# Designing a minibinder for an Akkermansia nuclease family protein

The target is a bifunctional nuclease family protein from unclassified Akkermansia.

Target sequence: MPDPGTFSIPVRVVALLPTPAGCATFFAPVDGEGKTVVIFIDSAVGAFINLHLSGQVIPRPMTHHLMRDMMKGMGIRLRGSCIVRSEKGIYYCRMIVEMENEISERKVLELDSRPGDALAMSLLEGCPFTIRSDIWSDMEDVTDKLQEIRKSSPDGEGPDFF

Starting binder sequence: MKILGVEVEVLEDGSLEIEFGDVDEDEVEKIKEEVRKILDKKKATASELVFIQKNGKWTINVYIPKEQAEKILKS

This is the structural model for those sequences.
């Protein structure tokens, strides 16, 4: 029996903060009011996302660029990503990718992924990155913590990206 | 062993495959949700789910990596 109370909440990155424990990645809902949440992602992936979101020109293809280019060359499209499980501070993400061959036969994959990799690919594709509502509801509201971090910067309005 | 009436196959690399063949379009989401519930109960994660449509029918393959296989094979 399906769970009628679950849905996916589209989110956007509102800040990135490198830390010794990884890159703190702050999300807020795309389409509404709500809390800000944080997920720690791999530092190298966070650095890539930071470069992408800050608009920096990267002269050589990085790993996620190569993944995008391979998918594009093979006719594979990323439709979206969703965080679908949380266990002991580890988040599990699904990447939904689709291809259709020359005779209109469809293949859809739901791939297990780290949130950072799924986020990077979703940003490159311009497709949604989402959090399932039951996971979202259990996540700590860090709105005030982010506000305090921003106020403690040298100019009182710290950059969203580093 | 079986999941939803389908035999769990152990592949050469130690991963598991569960294949639901000849699935009608209107049952795809039902099977997906039931698989999700079983995996959640066993605290296991599939590496991928593959949905292939041919001739109006679907095949659904669930792959569980070898690192997760004991969670499924234990009853």
């Amino acid at each position: 029996m399906p769970d009628p109370g679950t849905f996916s909440i589209p989110v956007r990155v509102v800040a990135l903060l490198p830390t010794p424990a990884g890159c703190a990645t702050f999300f807020a809902p795309v389409d509404g009011e709500g809390k800000t949440v944080v997920i720690f992602i791999d530092s190298a992936v966070g650095a890539f996302i930071n470069l992408h979101l800050s608009g920096q020109v990267i002269p050589r293809p990085m790993t996620h660029h190569l993944m995008r280019d391979m998918m594009k060359g093979m006719g594979i499209r990323l439709r979206g990503s969703c965080i679908v499980r949380s266990e002991k501070g580890i988040y599990y993400c699904r990447m939904i990718v689709e291809m259709e061959n020359e005779i209109s036969e469809r293949k859809v994959l739901e791939l297990d992924s780290r949130p950072g990799d799924a986020l990077a690919m979703s940003l490159l594709e311009g497709c949604p990155f989402t959090i399932r509502s039951d996971i979202w509801s259990d996540m700590e509201d860090v709105t005030d913590k982010l506000q305090e971090i921003r106020k403690s910067s040298p100019d009182g309005e710290g950059p969203d990206f580093f | 062993m079986k999941i939803l009436g389908v035999e769990v196959e152990v592949l050469e690399d130690g991963s598991l495959e569960i294949e639901f063949g000849d699935v009608d379009e209107d049952e795809v989401e039902k099977i997906k949700e039931e698989v999700r519930k079983i995996l959640d109960k066993k605290k296991a994660t599939a590496s991928e789910l593959v949905f292939i449509q041919k001739n109006g029918k679907w095949t659904i393959n669930v792959y569980i990596p070898k690192e997760q296989a004991e969670k499924i094979l234990k009853s």

All structures and binding effects here are inferred by computation, not observed in experiments.

## 1. A46D

Problem: How does the binder mutation A46D affect the bound state?

Solution: It is predicted to be destabilised. The backbone of loop residue A46 hydrogen-bonds to target R94, but the variant has no reliable pose. Aspartate might seem to suit a nearby arginine, yet this loop may not accommodate it. The starting design remains the incumbent, the best so far.

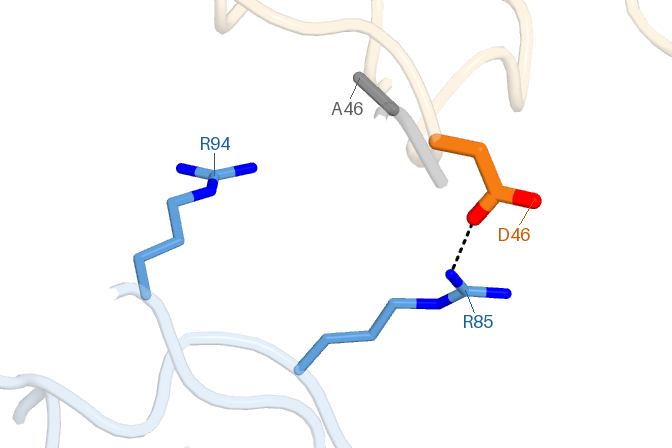
A46D beside target R85 and R94, with the old side chain gray, the new one orange and target residues blue. Throughout, dashed lines are the polar contacts of just the one model drawn; some don't hold up in repeat predictions, and the text doesn't count them.

## 2. K43P/Q53E

Problem: Does K43P/Q53E make the binder stickier?

Solution: No, it is modelled as about equally sticky, so neither mutation is kept. Loop residue K43 grazes target E87, while proline makes no lasting contact. On binder strand 3, E53 retains the backbone hydrogen bond to target R106 and adds a salt bridge to it. Elsewhere, gains and losses may cancel: for example, binder R36 pairs with target E110, but binder T45 releases target R85 and D112.

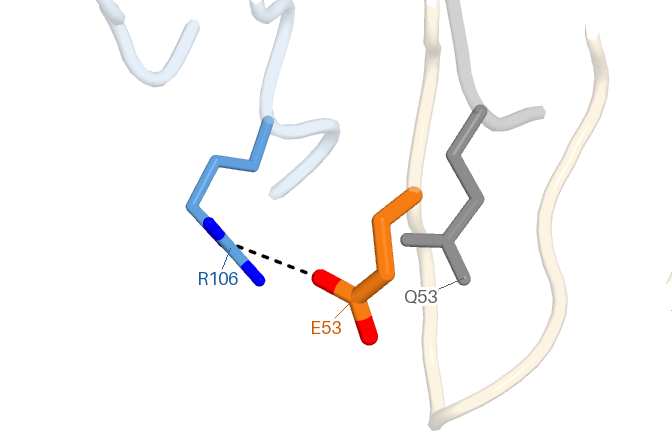
Q53E beside target R106.

## 3. W58D

Problem: Does W58D reduce affinity for the target?

Solution: Yes, predicted affinity decreases, and the incumbent stays. W58, on binder strand 4, only brushes target R106, yet with aspartate the binder cannot be placed confidently. The large ring may support the binder's own fold.

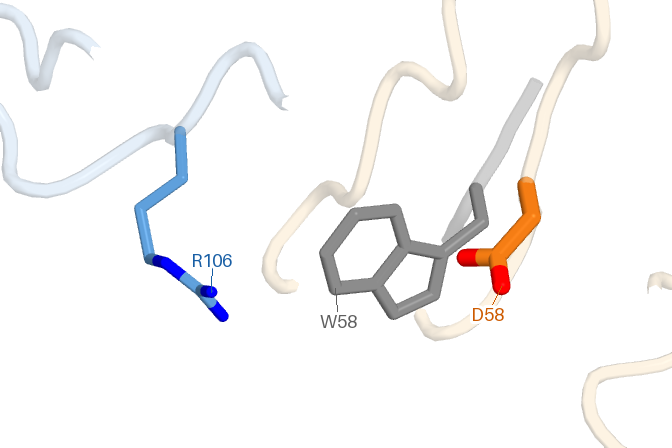
W58D with target R106.

## 4. K37V

Problem: Is binding increased, decreased or unchanged by K37V?

Solution: Unchanged, by prediction. K37, on binder helix 1, hardly reaches target P2, and valine finds no steady partner, suggesting that this position contributes little. The mutation is not kept.

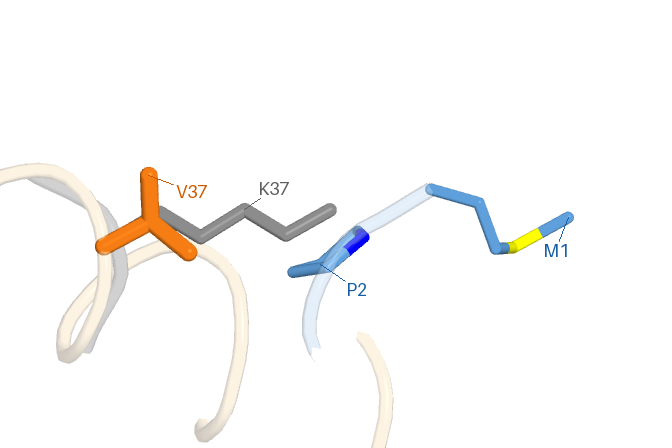
K37V with target M1 and P2.

## 5. K54L

Problem: Is K54L enhancing, neutral or detrimental to interface affinity?

Solution: Strongly detrimental in the model, so lysine stays. K54, on binder strand 3, rests against target E105, whereas the leucine variant has no dependable placement. A positive side chain plausibly suits this acidic neighbour better than a hydrocarbon does.

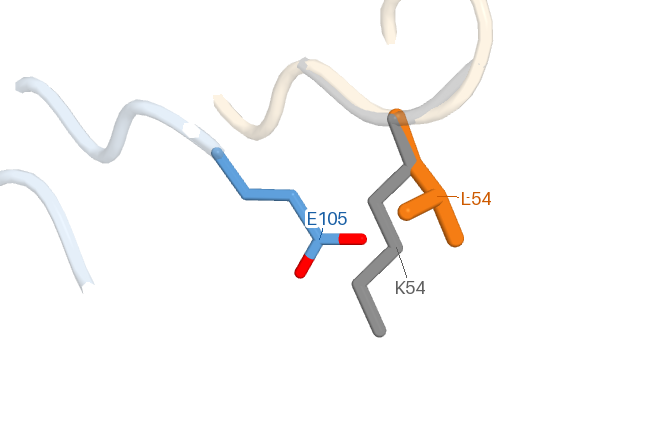
K54L overlaid on the incumbent's pose, with target E105.

## 6. L49A/K54R

Problem: What does L49A/K54R do to the bound state?

Solution: It is predicted to be greatly destabilised, and both mutations are dropped. Binder L49 pairs its backbone with target E110, and binder K54 lies against target E105; the variant's pose is uncertain. Arginine preserves the charge, so the lost leucine bulk is a suspect, but the two effects cannot be separated.

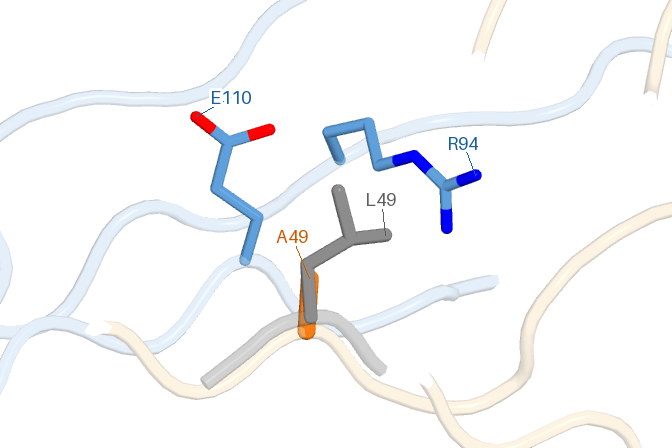
L49A overlaid on the incumbent's pose, with target R94 and E110.

## 7. A46R/L49R

Problem: Does A46R/L49R make the binder stickier?

Solution: No, it is expected to be less sticky, and the incumbent stands. The original residues make backbone hydrogen bonds to target R94 and E110, respectively, but no trustworthy complex emerges with the arginines. Added positive charge near target R94 may be unfavourable.

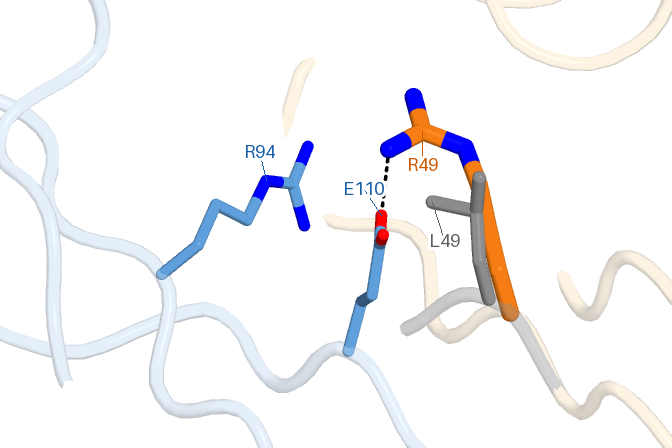
L49R with target R94 and E110.

## 8. L49R

Problem: Does L49R alone reduce affinity?

Solution: Yes, computed affinity falls sharply, so leucine stays. Its backbone pairing with target E110 gives way to an unresolved pose. Arginine can form the same backbone bonds, which suggests that leucine's side chain matters, perhaps by holding binder strand 3 in place.

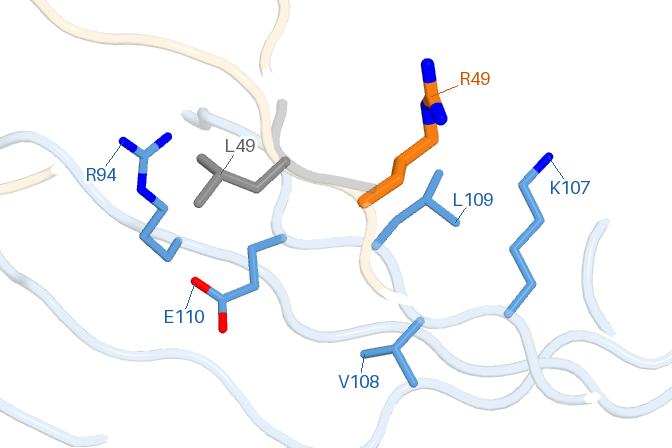
L49R overlaid on the incumbent's pose, with target R94 and K107 to E110.

## 9. Q53L

Problem: Does Q53L leave binding increased, decreased or unchanged?

Solution: Greatly decreased, by prediction, and the variant is discarded. Binder Q53 pairs backbone to backbone with target R106; with leucine, no convincing arrangement appears. Glutamate was tolerated in variant 2, so this position may need a polar side chain.

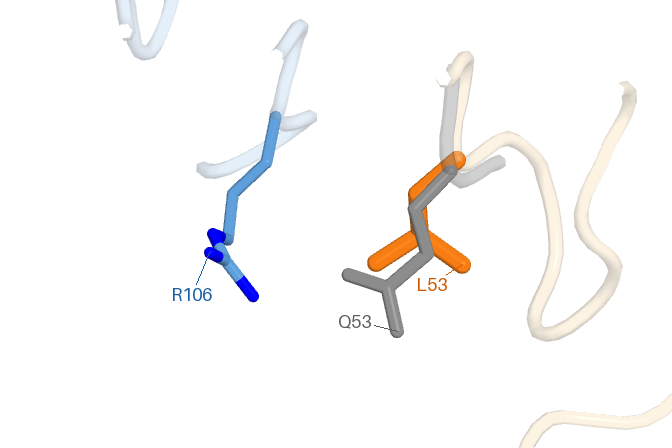
Q53L overlaid on the incumbent's pose, with target R106.

## 10. F51W

Problem: For interface affinity, is F51W enhancing, neutral or detrimental?

Solution: Detrimental, as computed, so phenylalanine stays. F51, on binder strand 3, hydrogen-bonds to the backbone of target V108 and nestles against V108 and E110. The variant lacks a clear pose, perhaps because tryptophan is too bulky for this spot.

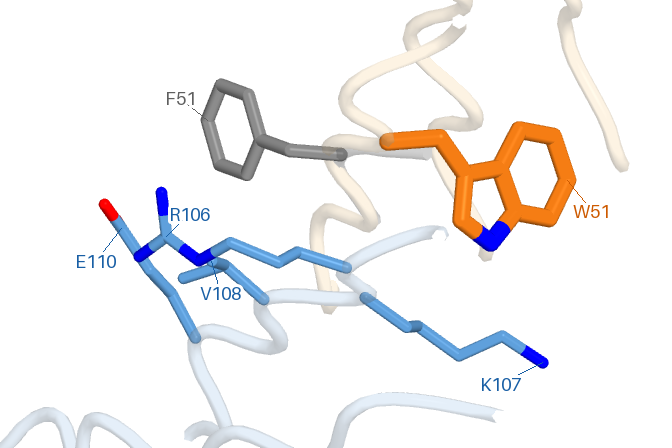
F51W with target R106, K107, V108 and E110.

## 11. E34M

Problem: How would you characterise the impact of E34M on the bound state?

Solution: It is modelled as greatly destabilised, and the incumbent holds. E34, on binder helix 1, has no persistent target contact, yet methionine leaves the binder's placement in doubt. The contacts do not explain this result.

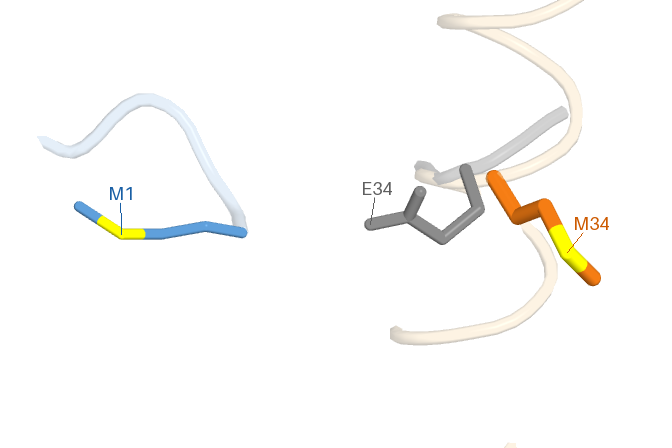
E34M overlaid on the incumbent's pose, with target M1.

## 12. E29M/T45V

Problem: Does E29M/T45V make the binder stickier?

Solution: Yes, it is predicted to be stickier and becomes the incumbent. Position 29, on binder helix 1, has no steady target contact before or after. In the loop, T45V trades a hydrogen bond to target R85 for packing against target Y92, while still touching target D112. Binder R36 also comes to rest against target R132, and binder K54 gains a salt bridge with target E105. Nonpolar valine plausibly suits the tyrosine ring, although neither mutation is tested alone.

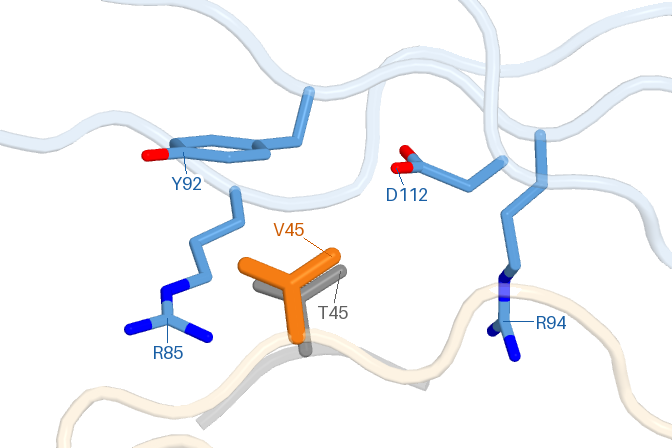
T45V with target R85, Y92, R94 and D112.

## 13. Q53E

Problem: Does adding Q53E to the new incumbent reduce affinity?

Solution: No, predicted affinity increases, and the mutation is carried forward. Both residues make the same backbone hydrogen bond to target R106, so the contacts do not explain the gain. General attraction to that arginine may help, though no salt bridge appears this time. In variant 2, K43P or the different background may have masked a benefit.

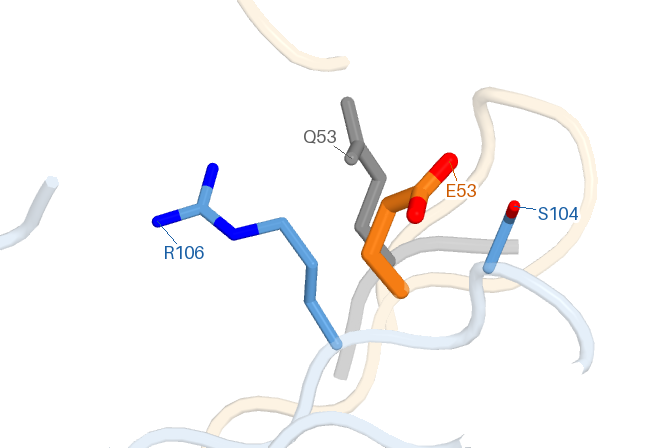
Q53E with target S104 and R106.

## 14. F51D

Problem: Is binding increased, decreased or unchanged with F51D?

Solution: Steeply decreased in the model, so the incumbent remains. Binder F51 lies against target V108 and E110, while the variant has no well-defined pose. Aspartate removes the ring's packing surface and may repel E110.

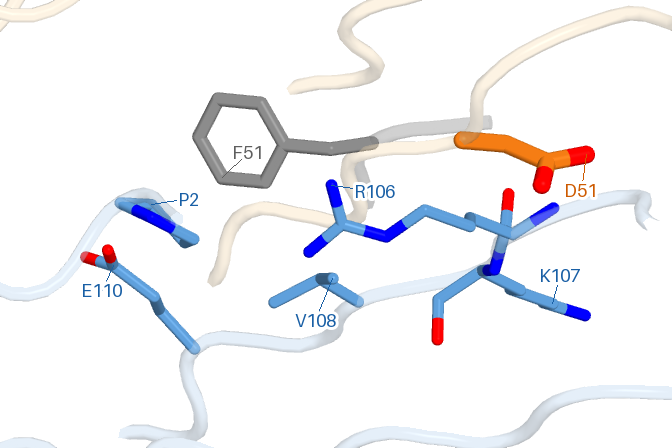
F51D overlaid on the incumbent's pose, with target P2, R106, K107, V108 and E110.

## 15. L49H

Problem: Would you class L49H as enhancing, neutral or detrimental to affinity?

Solution: Highly detrimental, by prediction, and it is dropped. The backbone pairing of binder L49 with target E110 again gives way to an uncertain complex. Alongside the alanine and arginine variants, this suggests a need for leucine's nonpolar bulk.

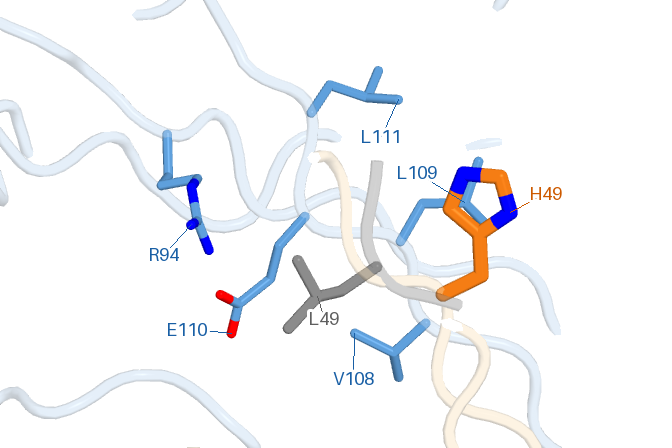
L49H overlaid on the incumbent's pose, with target R94 and V108 to L111.

## 16. D40I

Problem: How does D40I affect the bound state?

Solution: It is predicted to be greatly stabilised, and the mutation is kept. In the incumbent, D40 on helix 1 forms a salt bridge with target R85; isoleucine packs against that arginine instead. Binder R36 also gains a hydrogen bond to the backbone of target V84 and a salt bridge with target D134. Arginine offers a hydrocarbon stem as well as a charge, and packing against it may seat the helix better.

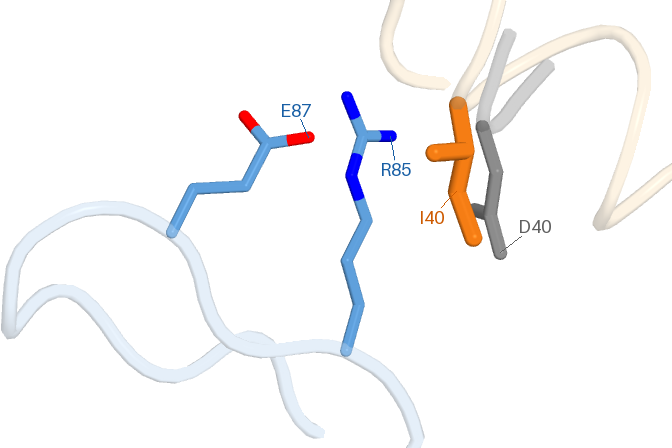
D40I with target R85 and E87.

## What this target wants

The best design is E29M/D40I/T45V/Q53E, with a confidently modelled interface and far better predicted binding than the start.

Final binder sequence: MKILGVEVEVLEDGSLEIEFGDVDEDEVMKIKEEVRKILIKKKAVASELVFIEKNGKWTINVYIPKEQAEKILKS

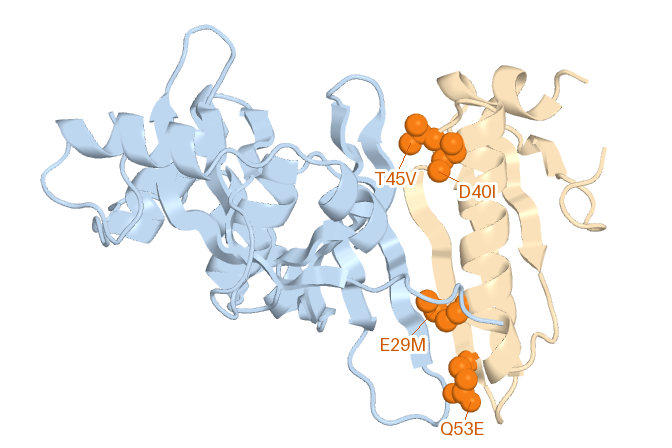
The final complex, with the target pale blue, the binder pale orange and the mutated side chains as orange spheres.

The predictions favour a binder strand whose S47, L49, F51 and E53 pair backbone to backbone with target D112, E110, V108 and R106, respectively. Among the residues tried, they prefer leucine at 49, phenylalanine at 51, glutamate at 53 and lysine at 54.

On the binder helix, the favoured design has salt bridges from K32, E33 and R36 to target E110, R132 and D134, respectively. Nonpolar I40 suits target R85, and loop residue V45 appears to suit target Y92, though its benefit is not separated from that of E29M.

The predictions disfavour small or polar replacements at binder position 49, tryptophan or aspartate at 51, leucine at 53 or 54, and aspartate at 46. They also favour keeping binder E34 and W58, despite their having little or no contact with the target.